Q: The target is a thioesterase domain-containing protein from Burkholderiales, possibly just one domain of it: MTSQPPLPSATYSHGPFQQLVGYDILHNERGLYFRLPIRRDHLNPHGVLHGGVPLTLLDAVGGRTLIDRPIPGSGQFIQSSVTVTLTVDFMRAVGTGILFASATPDHIGKTVAYVSVKVTLDALDGDIVSRGIGTYRIYTKSLVKAV

The starting design is a 94-residue minibinder: PSEEEIREEKNMQWRLIFYMLRSIKKNLREMESLEKYDKKEAEEIKKEYLKIRKEYYKARENSDYDKVEGIYLRAVVLFDRAYKQLMEDKAKNQ

Co-folded model of the target and the binder:
């Protein structure tokens, strides 16, 4: 069975907070996404997903999708990002299943990127649990070192 | 540089090649959707894209870290070439 080298988690993707929350960072043809099987630790006392869980996934997937993204015409790529703003709609109460988080950069400027983010249930194209828009400050590095 | 720093640099290159290849493919598709575009240049870019893509996935399958930098530099060149050609072709259609 052939296997690819895993896309190494960027320097920031296997930190203690990712492990605490319990999401995996995965790739497919469309790019990076997160997968989080719902655990009891994610639920409020009534057995419903705590709103902080989708907030965490939306924030993290929006920032992480930008990392290692080359910027056309600039000679640069995004090395790191920091959340500036996150606006979220909580659309569906859930208590079981697997959460999937994904992101689409809407615009990548010189220093700021705007990213549409969503969390779905049981599949990347599943029912939307939460969605939002994040604004991220970005820091870039040259693709090729100066001679 | 330490062996850890060298491996981290090569791991970054593995990731960047992946995203550059996707961008090149997207730019080729966008060129081909235009009423007017340089068909010969698009074919040249596509030929090199397919060659780099084949080498990338073969090297990745074998975890061949010695090949990644060469593939990376070729991908950077093609990434810039594809973007510039897309911008030129879009200008023809305004």
């Amino acid at each position: 069975m052939t296997s690819q080298p895993p896309l190494p988690s960027a320097t920031y993707s296997h930190g203690p907070f990712q492990q605490l929350v319990g999401y995996d960072i995965l790739h497919n043809e469309r790019g990076l996404y997160f997968r989080l099987p719902i655990r009891r630790d994610h639920l409020n006392p009534h057995g419903v997903l705590h709103g902080g869980v989708p907030l965490t996934l939306l924030d993290a997937v929006g920032g992480r999708t930008l990392i290692d993204r080359p910027i056309p015409g600039s000679g640069q790529f995004i090395q790191s990002s920091v959340t500036v703003t996150l606006t979220v709609d909580f659309m569906r109460a859930v208590g079981t299943g697997i959460l999937f988080a994904s992101a689409t950069p809407d615009h990548i400027g010189k220093t700021v990127a705007y990213v549409s983010v969503k969390v779905t249930l049981d599949a990347l194209d599943g029912d939307i649990v939460s969605r939002g828009i994040g604004t991220y400050r970005i820091y870039t590095k040259s693709l090729v070192k100066a001679v | 540089p330490s062996e850890e720093e060298i491996r981290e640099e090569k791991n970054m290159q593995w990731r960047l090649i992946f995203y550059m290849l996707r961008s090149i493919k997207k730019n080729l598709r966008e060129m081909e959707s235009l009423e007017k575009y340089d068909k010969k240049e698009a074919e040249e870019i596509k030929k090199e894209y397919l060659k780099i893509r084949k080498e990338y996935y073969k090297a990745r399958e074998n975890s061949d870290y010695d090949k990644v930098e060469g593939i990376y530099l070729r991908a950077v060149v093609l990434f810039d070439r594809a973007y510039k050609q897309l911008m030129e072709d879009k200008a023809k259609n305004q």

Where do they meet?

A: Mostly on the target's loops. The binder's first helix lies across target Asp68, Pro70 and Phe77 and reaches His27 and Arg30. Its second helix meets the target's N-terminal stretch, and its third covers target Pro70 to Gly73, Leu143 and Val144. All structures and outcomes here are computed predictions, not measurements, and real binding may differ.

Q: What does Y19I do to the starting design?

A: Predicted binding is about the same, so the start remains the running best. In the binder's first helix, Tyr19 hydrogen-bonds to target His27 and rests against Asp68 and Pro70. Isoleucine keeps that packing without the bond, which suggests the bond adds little.

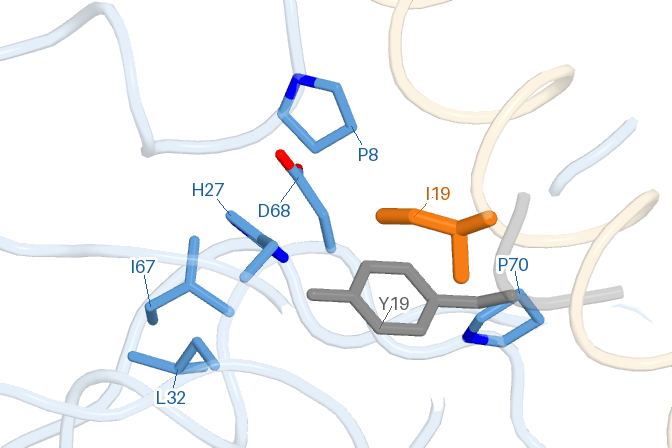
Y19I near target His27, Asp68 and Pro70, with the old side chain gray, the new one orange and target residues blue. Throughout, dashed lines are the polar contacts of just the one model drawn; the text counts only contacts that most of the models share.

Q: And its neighbor, with F18W?

A: This variant is predicted to bind more tightly and becomes the running best. Binder Phe18 only grazes target His27 and Asn28, whereas Trp18 lies against Gln4, Leu7, His27 and Glu29. Its side chain hydrogen-bonds to the backbone of target Pro5, and its own backbone to Gln4. The larger ring, with an NH that phenylalanine lacks, probably suits this partly polar surface. The binder also shifts, bringing its Arg15 against target Leu7 and Thr11, with a hydrogen bond to the latter's backbone.

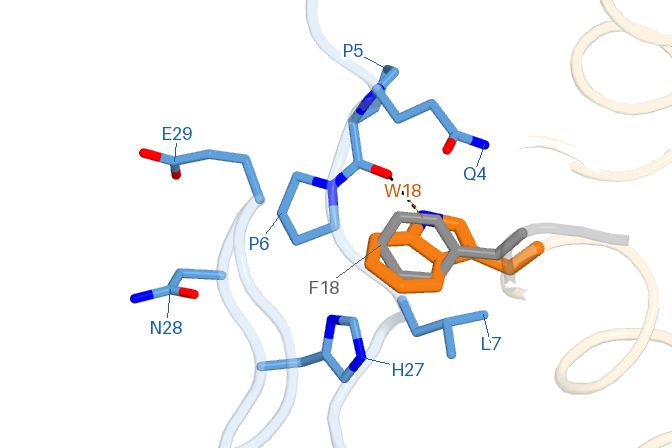
F18W among target Gln4, Pro5, Leu7, His27 and Glu29.

Q: What about tryptophan in the third helix, V76W?

A: It is expected to hurt badly, and valine stays. Binder Val76 touches target Leu143, and tryptophan reaches Val144 too. Elsewhere, though, binder Arg22 loses contacts with target Glu29 and Arg30 and nears the like-charged Arg69, while binder Phe79 leaves target Ile71. The bulky ring may disturb how the binder sits.

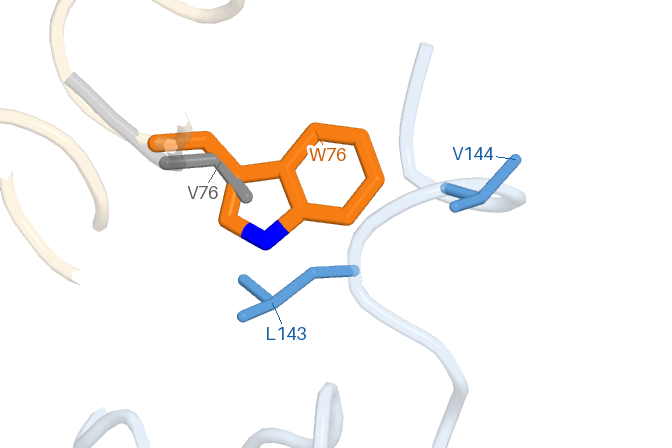
V76W beside target Leu143 and Val144.

Q: How does W18K compare with the running best?

A: It is a far poorer predicted binder. Lysine merely brushes target Gln4 and His27, giving up the tryptophan's packing and hydrogen bonds, and binder Arg15 loses target Thr11 and Tyr12. A thin, flexible chain apparently cannot replace the broad ring.

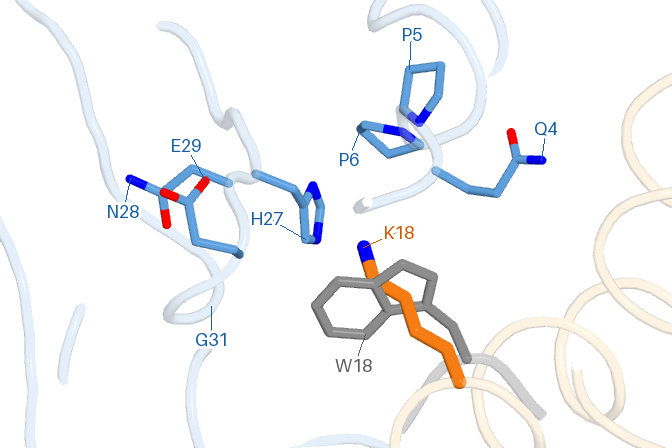
W18K among target Gln4, Pro5, His27 and Glu29.

Q: What happens with R22Y, a turn further along the first helix?

A: The prediction hardly moves, so arginine is kept. Binder Arg22 lies against target Arg30 and hydrogen-bonds to the backbones of Glu29 and Arg30. Tyrosine retains only the bond from its own backbone to target Gln4. Binder Tyr19 regains its bond to target His27, which may offset the loss.

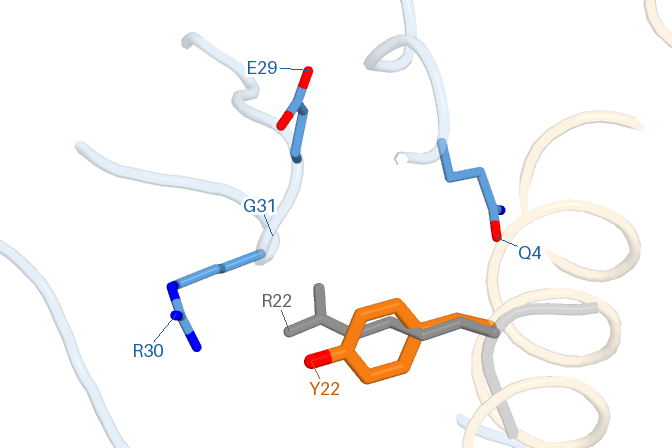
R22Y near target Gln4, Glu29 and Arg30.

Q: And K25Q?

A: Expected binding is essentially unchanged, as is the running best. Binder Lys25, in the first helix, touches target Met1 and bonds to the backbone of Thr2, which glutamine scarcely reaches. Chain ends are often mobile, so these contacts may be worth little.

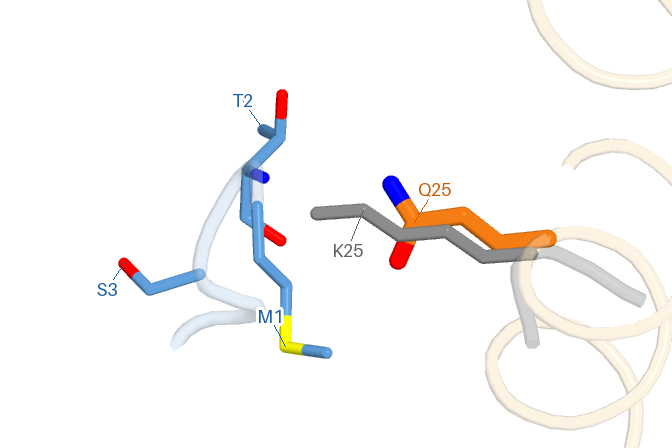
K25Q beside target Met1, Thr2 and Ser3.

Q: What does the W18R step give?

A: A design predicted to bind much more weakly, so Trp18 stays. Where tryptophan packs closely, arginine only skims target Leu7, His27 and Asn28. The binder shifts, and although its Tyr19 gains a hydrogen bond to target Arg69, its Arg15 stops packing against target Thr11 and Asp68. A flat group that donates hydrogen bonds is apparently not enough here.

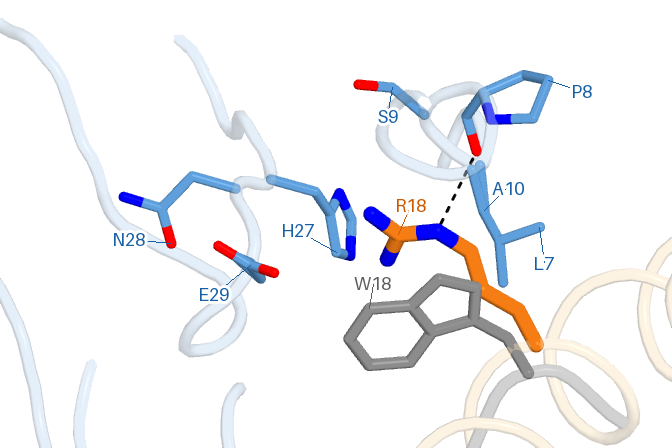
W18R among target Leu7, His27, Asn28 and Glu29.

Q: How about M12F, early in the first helix?

A: This mutation is expected to hurt greatly and is dropped. Both methionine and phenylalanine lie against target Phe77, so the local contacts do not explain it. Binder Arg15 does lose target Leu7 and Thr11, hinting that the rigid ring nudges the helix where flexible methionine adapts.

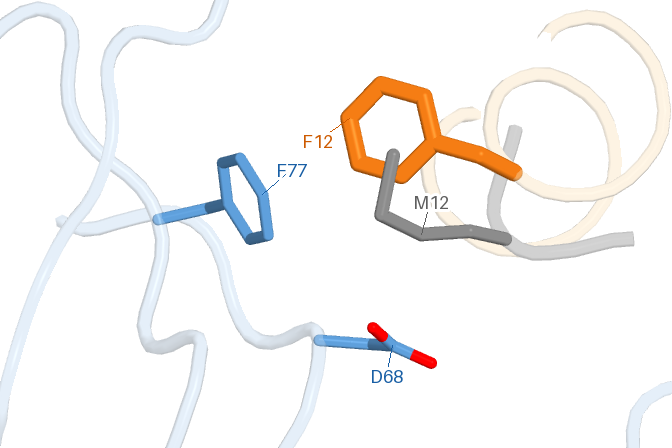
M12F near target Asp68 and Phe77.

Q: And L16I, in the same helix?

A: It makes a better predicted binder, and the running best now carries F18W and L16I. Binder Leu16 touches target Asp68, Phe77 and Leu143. Isoleucine keeps Asp68 and Phe77 but leaves Leu143, while binder Arg60 picks up target Pro8. The contacts offer no clear reason, though branching nearer the backbone may fit this spot better.

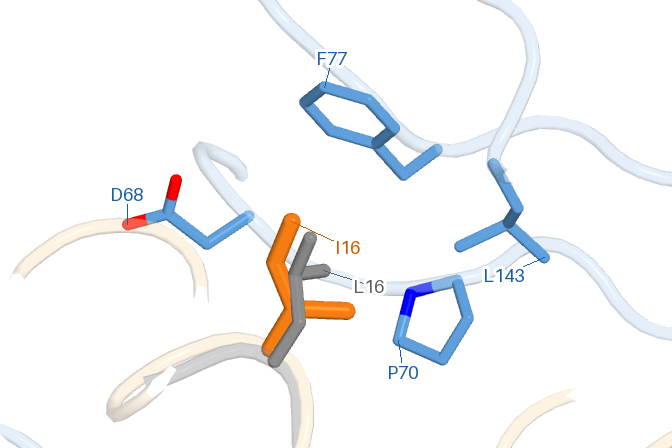
L16I among target Asp68, Pro70, Phe77 and Leu143.

Q: What does R29L do to that design?

A: It leaves predicted binding about level and is not carried forward. Binder Arg29, late in the first helix, has no lasting contact with the target. Leucine reaches target Met1, and binder Trp18 adds target Gly31. As with K25Q, touching the target's very tip seems to matter little.

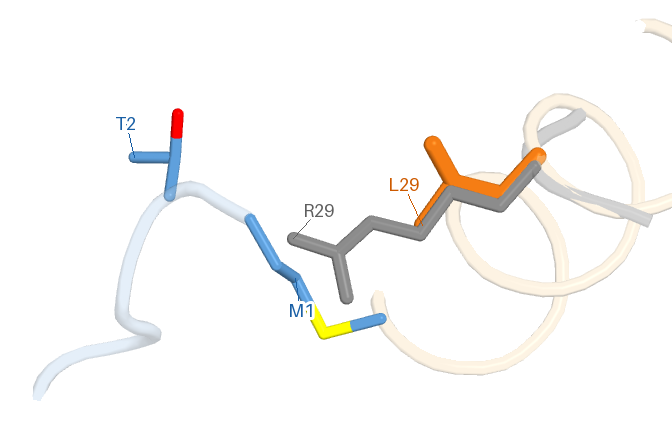
R29L beside target Met1 and Thr2.

Q: What about Y72V, in the third helix?

A: Weaker binding is predicted, so tyrosine stays. Binder Tyr72 rests on target Leu143 and hydrogen-bonds to its backbone. Valine, short and without a hydroxyl, does neither. Some new contacts form elsewhere, but binder Tyr19 and Tyr83 lose target Pro70 and Gly73, respectively. Tyr72 probably helps secure this edge of the interface.

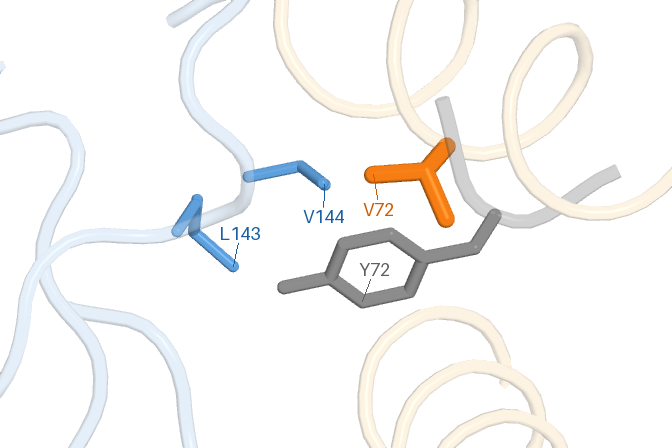
Y72V beside target Leu143 and Val144.

Q: How does W18P fare?

A: It is a poorer predicted binder than the running best. Proline holds none of the tryptophan's contacts, and binder Asn11 and Arg15 come away from target Thr11 and Leu7, respectively. Proline also lacks the backbone NH that a helix uses, so it may distort the first helix.

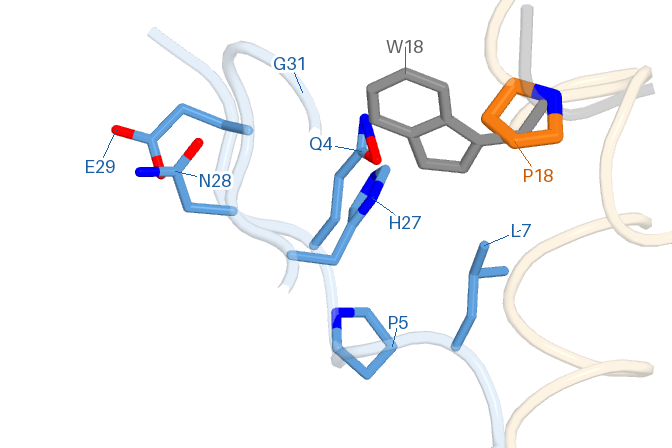
W18P among target Gln4, Pro5, Leu7, His27 and Glu29.

Q: And R15H?

A: That is expected to hurt, and arginine is retained. Binder Arg15 forms a salt bridge with target Asp68, lies along Leu7, Thr11 and Tyr12, and bonds to the Thr11 backbone, despite the like charge of target Arg64 nearby. Histidine instead packs and hydrogen-bonds with target His27 and Asp68, while binder Trp18 loses its hold on target Gln4 and Pro5. Arginine's reach and charge probably both count.

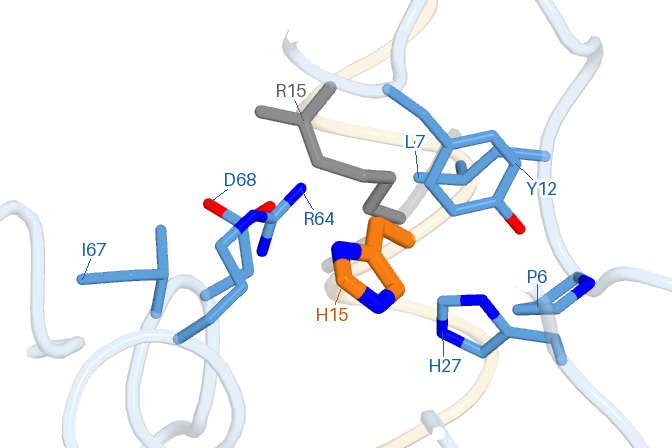
R15H among target Leu7, Tyr12, His27, Arg64 and Asp68.

Q: What comes of V76E?

A: The variant is predicted to bind more weakly and is set aside. In the running best, binder Val76 touches target Leu143 and Val144. Glutamate keeps only Leu143, and binder Leu73 also loses target Val144, although the first helix gains contacts with target Ala146 and Val147. A charge is probably unwelcome on this nonpolar patch. Taken with V76W, this suggests a preference for something small and hydrophobic.

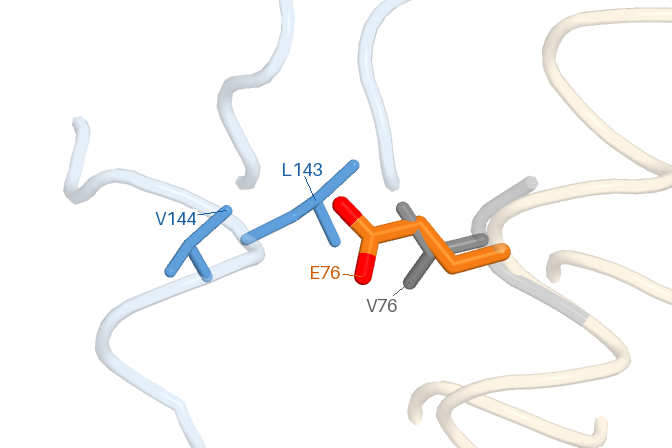
V76E beside target Leu143 and Val144.

Q: What about L21D, in the first helix?

A: It is expected to make little difference, so leucine stays. Binder Leu21 hardly reaches target Gln4, and aspartate settles against it. Meanwhile binder Lys25 loses its bond to target Thr2, and binder Arg60 leaves target Pro8. These small changes may cancel.

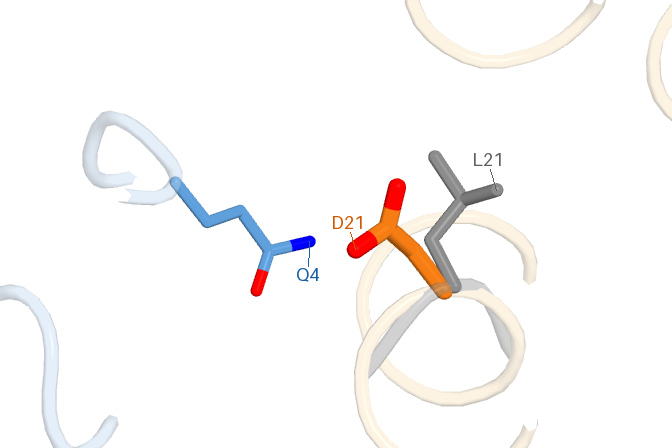
L21D beside target Gln4.

Q: How does W18Q compare?

A: Binding is predicted to weaken, and the running best stands. Glutamine makes only glancing contact with target Gln4, Leu7 and His27. It could donate a hydrogen bond, yet does not reproduce tryptophan's bond to target Pro5. Other binder residues gain contacts with target Pro5 and Pro8, but bonds to Thr2 and Ser3 disappear. Again, the ring's broad surface seems to be what is missing.

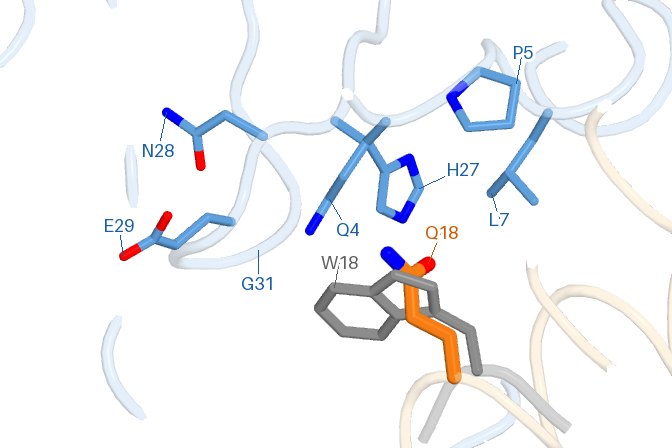
W18Q among target Gln4, Pro5, Leu7, His27 and Glu29.

Q: And the charge reversal E8K?

A: Predicted binding stays much the same, and the mutation is not kept. Binder Glu8, near the start of the first helix, just grazes target Ser13, and lysine has no consistent partner. The position is probably too peripheral for its charge to matter.

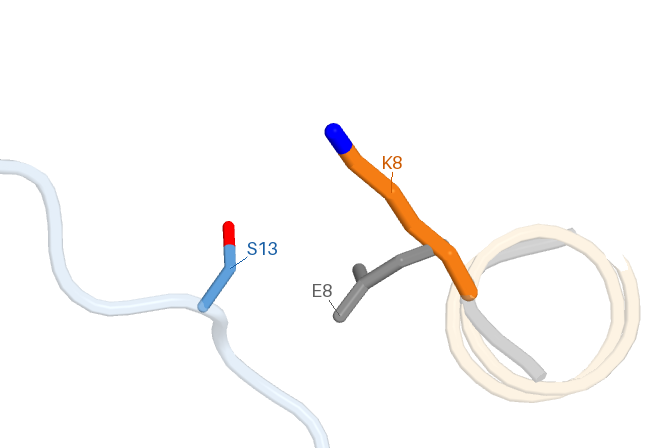
E8K near target Ser13.

Q: Which design comes out best overall?

A: The one carrying F18W and L16I, which is predicted to bind much more tightly than the start and has a confidently modelled interface: PSEEEIREEKNMQWRIIWYMLRSIKKNLREMESLEKYDKKEAEEIKKEYLKIRKEYYKARENSDYDKVEGIYLRAVVLFDRAYKQLMEDKAKNQ

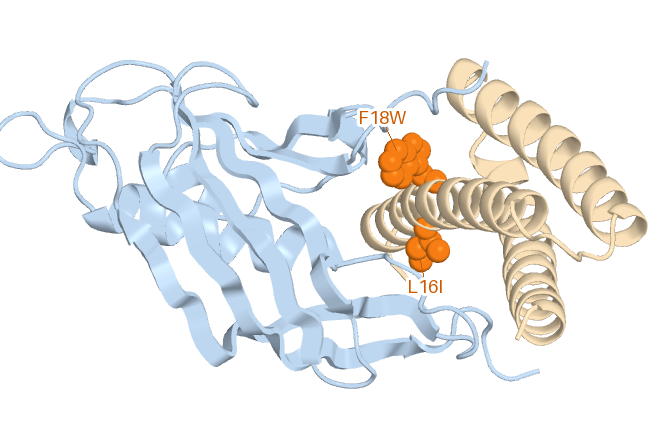
The final complex, with the target pale blue, the binder pale orange and the side chains from L16I and F18W as orange spheres.

Q: So what does this target want from a binder?

A: The predictions favor a first helix with tryptophan at binder position 18, spanning the target's N-terminal stretch and the surface around His27. They favor arginine at 15, pairing with target Asp68 and reaching Thr11. Against target Phe77, they prefer isoleucine to leucine at 16 and methionine to phenylalanine at 12. In the third helix, they favor tyrosine at 72, bonded to the backbone of target Leu143, and a small hydrophobic residue such as valine at 76.

Binder positions 8, 19, 21, 22, 25 and 29 each tolerate the one replacement tried. The predictions argue against giving up Trp18, especially for lysine or arginine, against shortening Arg15 or Tyr72, and against phenylalanine at 12 or bulk or negative charge at 76.